# Side-chain requirements at a nanobody interface

The site considered here poses a mixed chemical problem: a binder must cover nonpolar side chains while accommodating charges of both signs and exposed backbone groups that would otherwise bond to water. The target is a dinitrogenase iron-molybdenum cofactor biosynthesis domain-containing protein from Thermoanaerobacteraceae, and the binder is a 117-residue nanobody.

Target sequence: MVKVAVGSNDKVHLSDKHFGMSKFFIIFEVDENSNFKKVEERENPYGDGKHRHAETEEIMEVLKDCDVLIGKSMGKESQRRIKEEWNKTPIVAKEVEMVEEAMKFYCEKYL

Starting nanobody: DVQLVESGGGVVQPGGSLRLSCVASGYTSSINTYGWYRQAPGKEREKVAHITSDGNTGYADSAKGRFTISRDESKNTVYLQMNSLRPEDTAAYYCRAVDIQGQEIYWGQGTLVTVSS

Numbering runs sequentially along each chain and follows no antibody scheme. Each design makes one change to the reference, the best design so far, and is compared with it. All structures and outcomes are model predictions, untested by experiment.

## 1. Y59L

Y59L, in CDR2, is predicted to destabilize the complex. The binder's Tyr59 forms a backbone-to-backbone hydrogen bond with target Glu32, whereas the leucine design cannot be placed reliably. Leucine has the same backbone groups, so the aromatic ring may help position them.

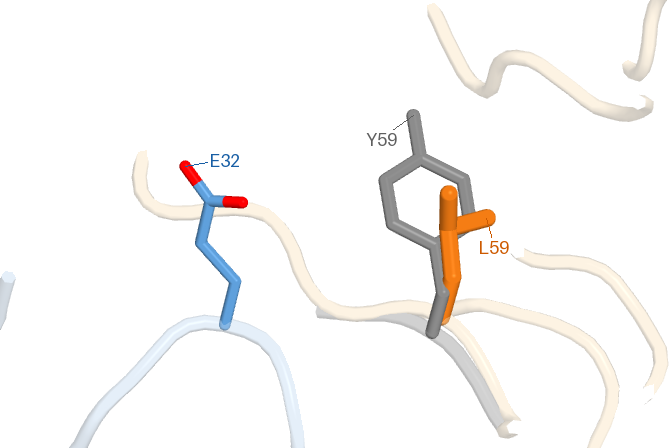
Y59L overlaid on the earlier pose near target Glu32, with the old side chain gray, the new one orange and target residues blue. Here and below, any dashes link polar atoms that lie close in one sampled model; a bond that most other predictions lack is treated as absent in the text.

## 2. R96Y

In CDR3, R96Y is expected to hurt. Arg96 hydrogen-bonds to the backbone of target Lys109 and Leu111; with tyrosine, the binding geometry becomes uncertain. A rigid phenol probably cannot replace arginine's flexible, charged donor group at the target's C-terminal end.

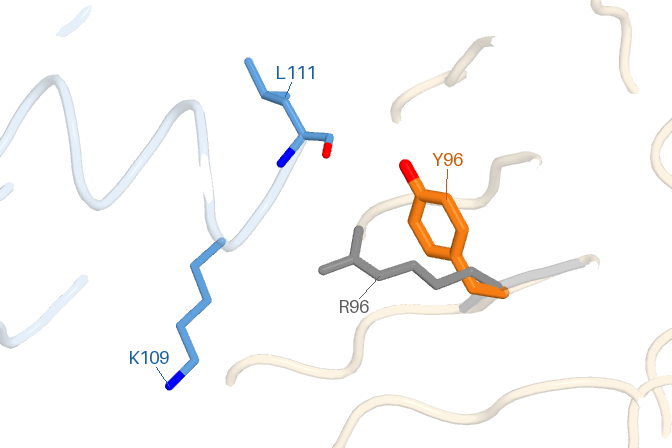
R96Y overlaid on the earlier pose, with target Lys109 and Leu111.

## 3. D54N

The CDR2 change D54N is predicted to stabilize the complex and is carried forward. Asp54 holds a negative charge near Asp67 in a target loop, whereas Asn54 hydrogen-bonds to that residue. Turning repulsion into attraction plausibly outweighs the contact lost between binder Gln101 and target Lys83.

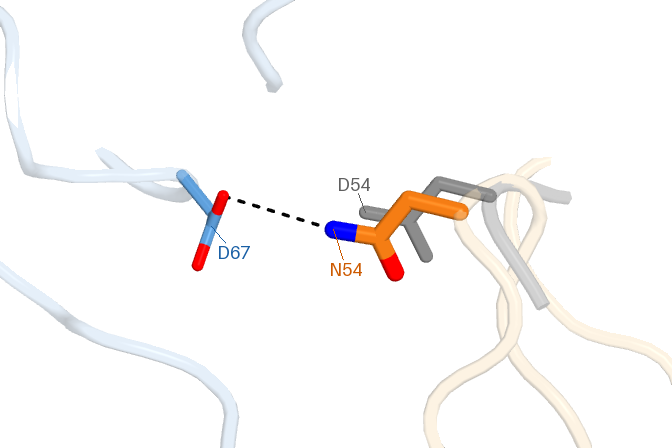
D54N beside target Asp67.

## 4. N32G

N32G, in CDR1, is expected to hurt badly. Asn32 only grazes target Lys83 and Thr89, yet the glycine design has no dependable placement. Such light contacts do not explain the loss; glycine may make the loop too flexible.

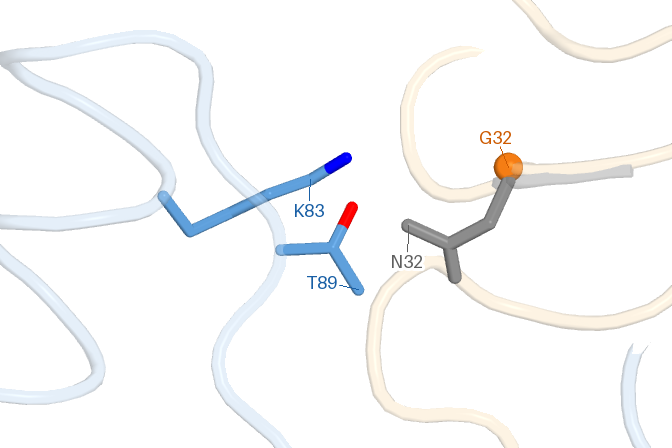
N32G overlaid on the earlier pose, with target Lys83 and Thr89.

## 5. N32D

At the same position, N32D is expected to help, and it joins the reference. Asparagine's marginal contacts give way to a salt bridge with Lys83 on a target helix. Adding a complementary charge with little change in shape probably explains the gain, although binder Ile105 loses contact with target Lys109.

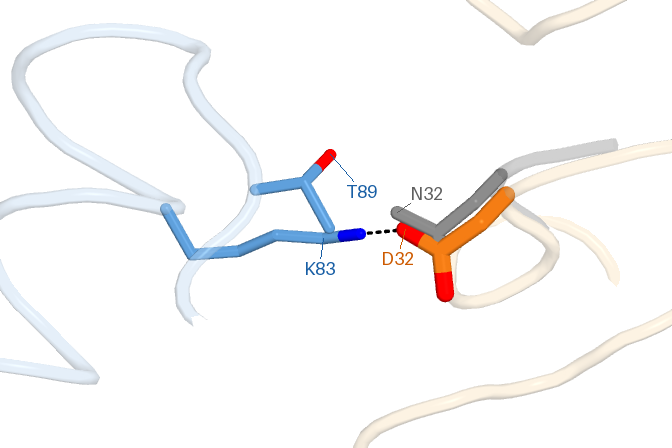
N32D beside target Lys83 and Thr89.

## 6. N56S

N56S, in CDR2, is predicted to stabilize the complex and is retained. Both residues hydrogen-bond to the backbone of target Met1, but serine rests against Met1 where asparagine rests against target Val2. Serine may make that bond with a more comfortable geometry.

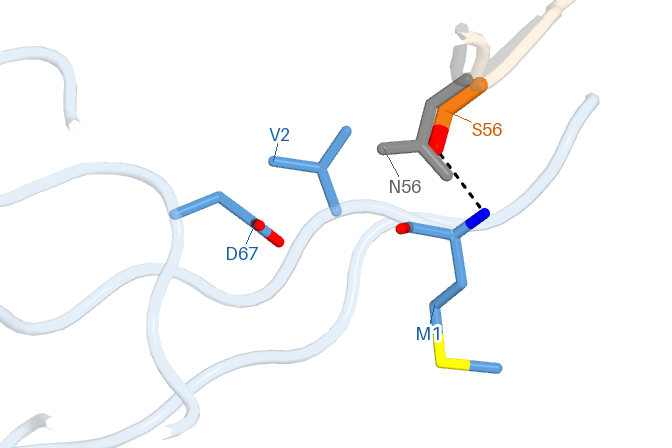
N56S with target Met1, Val2 and Asp67.

## 7. H50R

The CDR2 change H50R is expected to hurt. Arginine keeps histidine's contact with target Leu111 and adds a hydrogen bond to the backbone of target Asp31. However, binder Lys47 loses its bond to target Ser34, and binder Ser56 its packing against target Met1. The longer side chain seems to cost its neighbours more than it contributes.

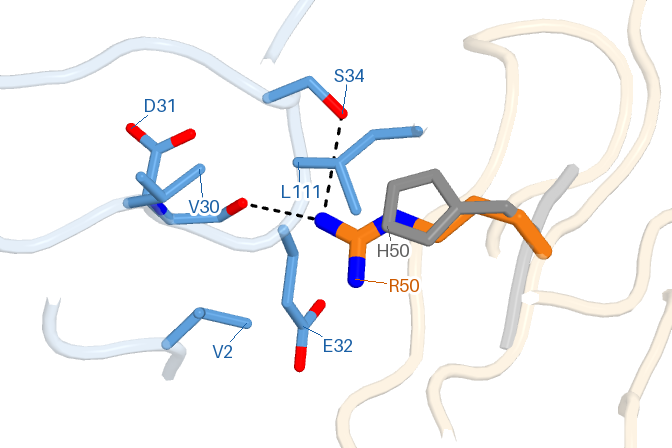
H50R among target Val2, Asp31, Ser34 and Leu111.

## 8. D32S

D32S is predicted to destabilize the complex severely. In the reference, binder Asp32 forms a salt bridge with target Lys83 and also hydrogen-bonds to target Thr89. Serine merely brushes Thr89, presumably lacking the charge and reach for these interactions.

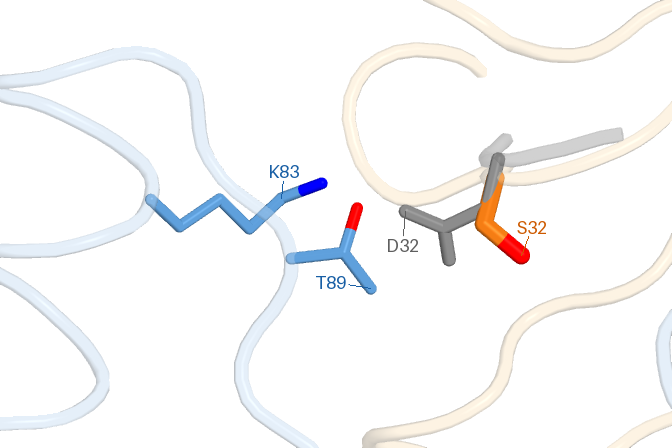
D32S beside target Lys83 and Thr89.

## 9. S56H

S56H is expected to hurt. Histidine preserves serine's backbone hydrogen bond and packing with target Met1, and reaches target Val2 as well. The contacts do not explain the loss, a reminder that touching more of the target need not improve a design.

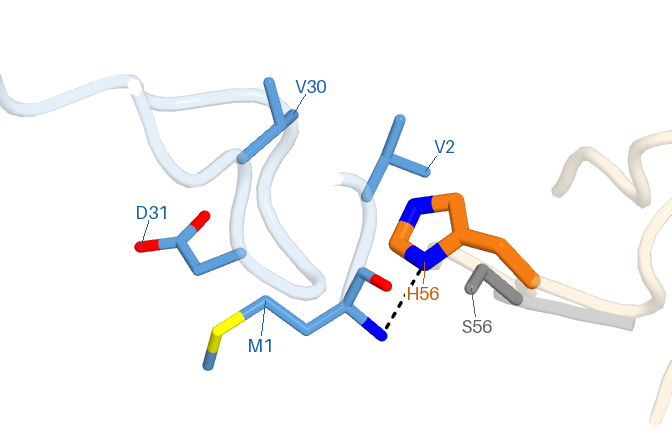
S56H with target Met1, Val2, Val30 and Asp31.

## 10. T33Q

In CDR1, T33Q is predicted to destabilize the complex greatly. Thr33 hydrogen-bonds to the backbone of target Tyr110, while glutamine leaves the docking unresolved. Its longer side chain may overshoot a partner that suits threonine's short reach.

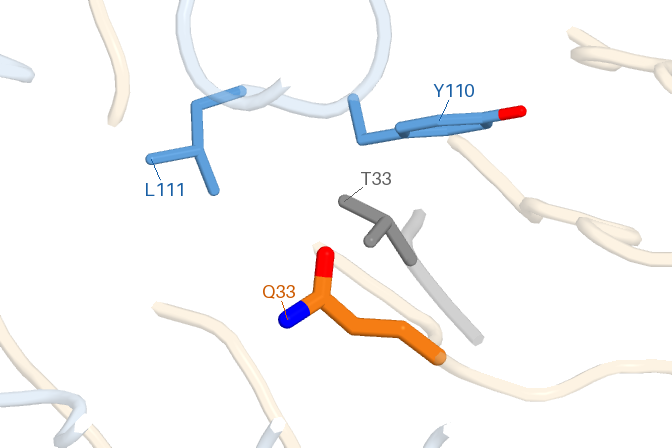
T33Q near target Tyr110 and Leu111.

## 11. T57K

T57K, in CDR2, is expected to make little difference, and the reference keeps threonine. Either side chain only skims target Glu32. Lysine forms no salt bridge, suggesting that an opposite charge must be well placed to be useful.

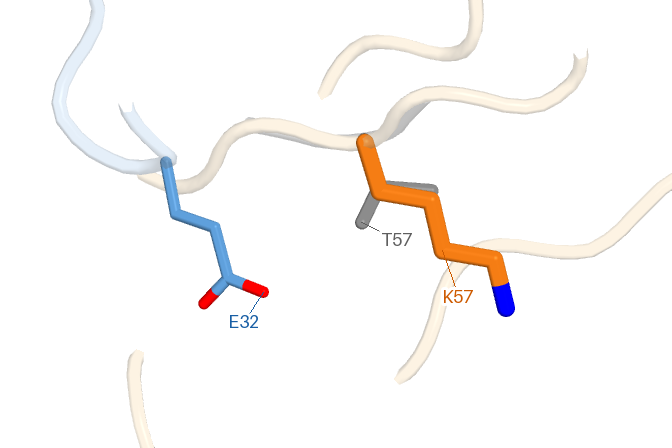
T57K beside target Glu32.

## 12. T52F

The CDR2 change T52F is expected to hurt substantially. Thr52 lightly touches target Val2 and Leu111, and no trustworthy arrangement emerges with phenylalanine. Although these neighbours are nonpolar, the space between them may be too small for a ring.

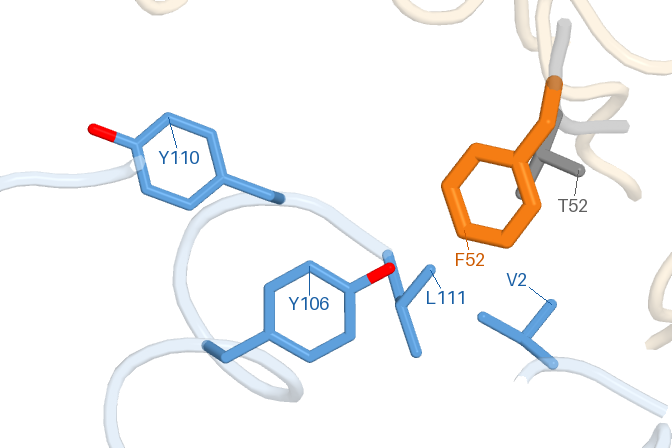
T52F among target Val2, Tyr106, Tyr110 and Leu111.

## 13. S56K

S56K is predicted to destabilize the complex. Lysine keeps the hydrogen bond to the target's Met1 backbone, shifts its packing from Met1 to Val2, and forms a salt bridge with target Asp67. Binder Asp61 and Gln101 also gain hydrogen bonds to target Asn33 and Gln79, respectively. These gains leave the outcome unexplained, though immobilizing and desolvating lysine could be costly.

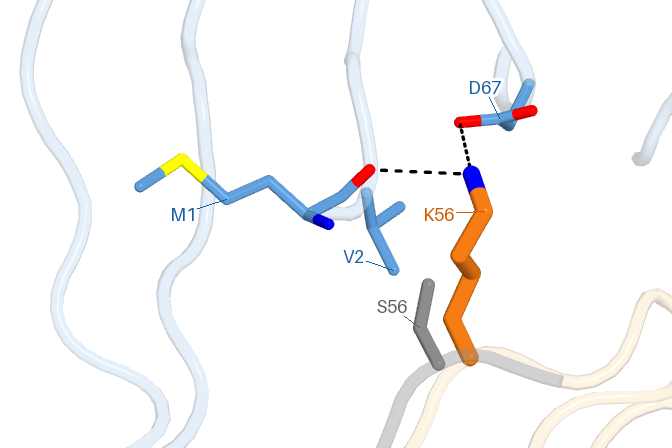
S56K with target Met1, Val2 and Asp67.

## 14. S56Y

With S56Y, predicted stability is essentially unchanged, so serine stays. Tyrosine gives up the hydrogen bond to the target's Met1 backbone but lies against both Met1 and Val2. Broader packing may offset the missing bond, and size alone evidently does not govern this position.

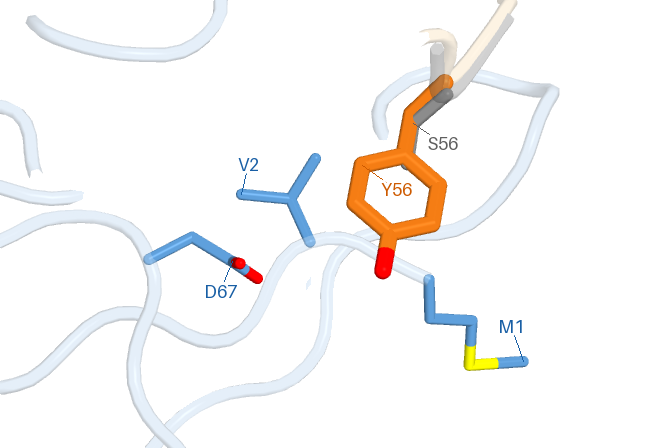
S56Y with target Met1, Val2 and Asp67.

## 15. G58R

G58R, in CDR2, is expected to hurt severely. Gly58 makes only glancing contact with target Glu32, and the arginine design cannot be positioned with confidence. A side chain here might obstruct the backbone pairing of neighbouring binder Tyr59.

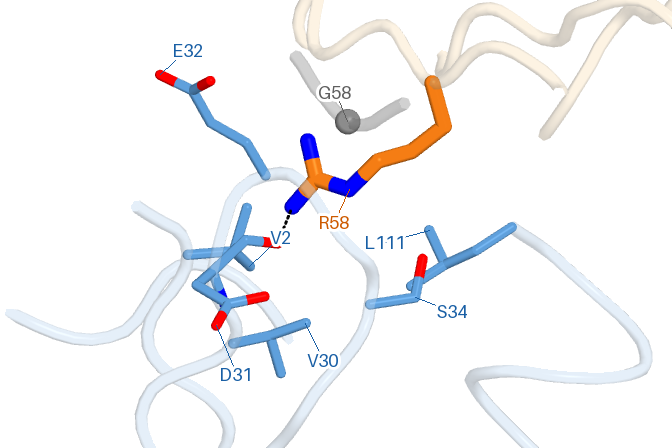
G58R among target Asp31, Glu32, Ser34 and Leu111.

## 16. N54S

N54S is predicted to destabilize the complex. Asparagine's hydrogen bond to target Asp67 dwindles to a faint contact, probably because serine is too short. Binder Lys47 also loses its bond to the target's Leu111 backbone, while binder Gln101 trades packing against target Pro90 for a hydrogen bond to target Gln79.

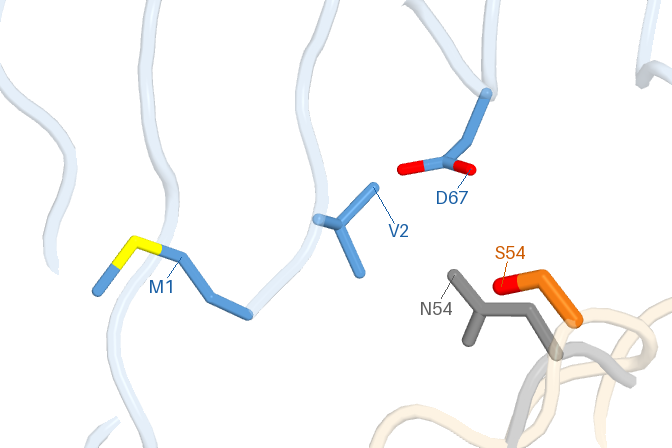
N54S with target Met1, Val2 and Asp67.

## 17. Y59F

Y59F is expected to be neutral and is not adopted. Phenylalanine preserves the main-chain hydrogen bond with target Glu32. Taken with the leucine result, this suggests that the ring matters and the hydroxyl is dispensable.

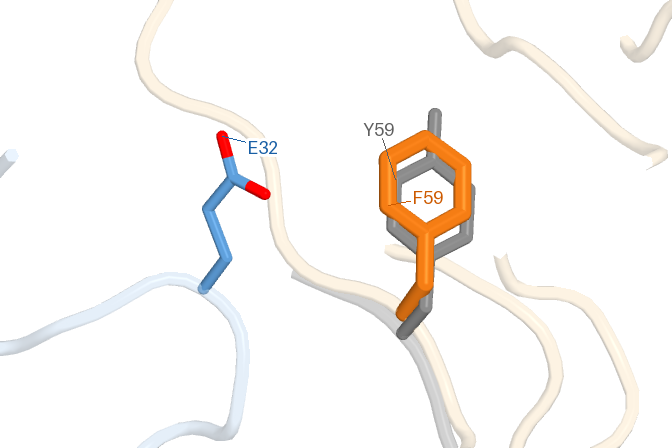
Y59F beside target Glu32.

## 18. Q101M

In CDR3, Q101M is expected to help, and it enters the reference. Gln101 sits against target Pro90; methionine keeps that contact and extends to the target's helical Gln79 and Lys83. Its flexible, nonpolar chain probably suits the proline ring and the aliphatic portions of those polar residues.

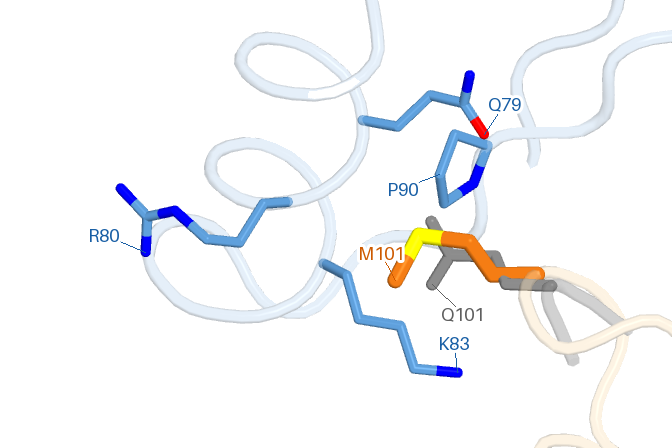
Q101M among target Gln79, Arg80, Lys83 and Pro90.

## 19. G58N

G58N is predicted to destabilize the complex sharply. Where glycine lies just within reach of target Glu32, asparagine yields no reliable binding mode. Since a modest neutral residue fares poorly, as arginine does, the position probably requires glycine's minimal size or backbone freedom.

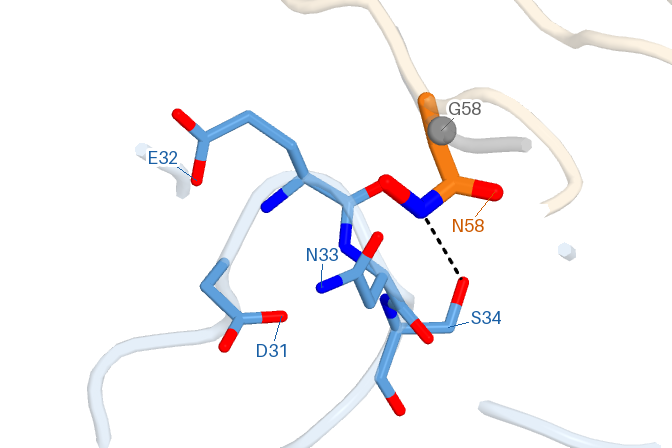
G58N with target Asp31, Glu32, Asn33 and Ser34.

## The resulting design and the target's preferences

The best design carries N32D/D54N/N56S/Q101M and is predicted to form a far more stable complex than the starting nanobody, with a confidently modelled interface.

Final sequence: DVQLVESGGGVVQPGGSLRLSCVASGYTSSIDTYGWYRQAPGKEREKVAHITSNGSTGYADSAKGRFTISRDESKNTVYLQMNSLRPEDTAAYYCRAVDIMGQEIYWGQGTLVTVSS

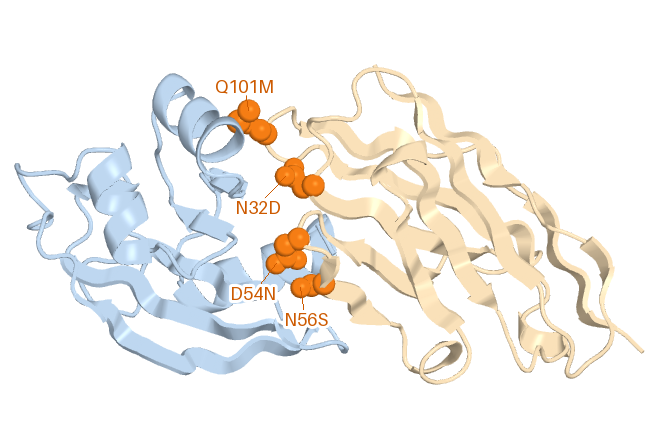
The final complex, with the target pale blue, the binder pale orange and side chains that differ from the start as orange spheres.

The predictions favor a binder that engages the target's exposed backbone. Binder Thr33 and Arg96 bond to the main chain of target Tyr110 and Lys109, apparently calling for a short hydroxyl side chain and a long charged donor, respectively. Binder position 59 pairs with the backbone of target Glu32 and prefers an aromatic residue. At binder position 56, beside target Met1, serine and tyrosine fare better than asparagine, histidine or lysine.

Charged target residues are best met by well-placed partners: aspartate at binder position 32 for Lys83, and neutral asparagine at 54 for Asp67. Methionine is favored at binder position 101, against target Gln79, Lys83 and Pro90, and histidine over arginine at 50, against target Leu111. Binder Val98 and Ile100 cover target Tyr110, while framework Lys47 and Lys64 bond to target Ser34 and Asn33, although no design varies these positions.

The predictions argue against a negative charge at binder position 54, shortening 32 or 54, enlarging Thr33 or Thr52, and replacing Gly58. Light contact is a poor guide to free space here, since several of the largest predicted losses arise at residues that scarcely meet the target.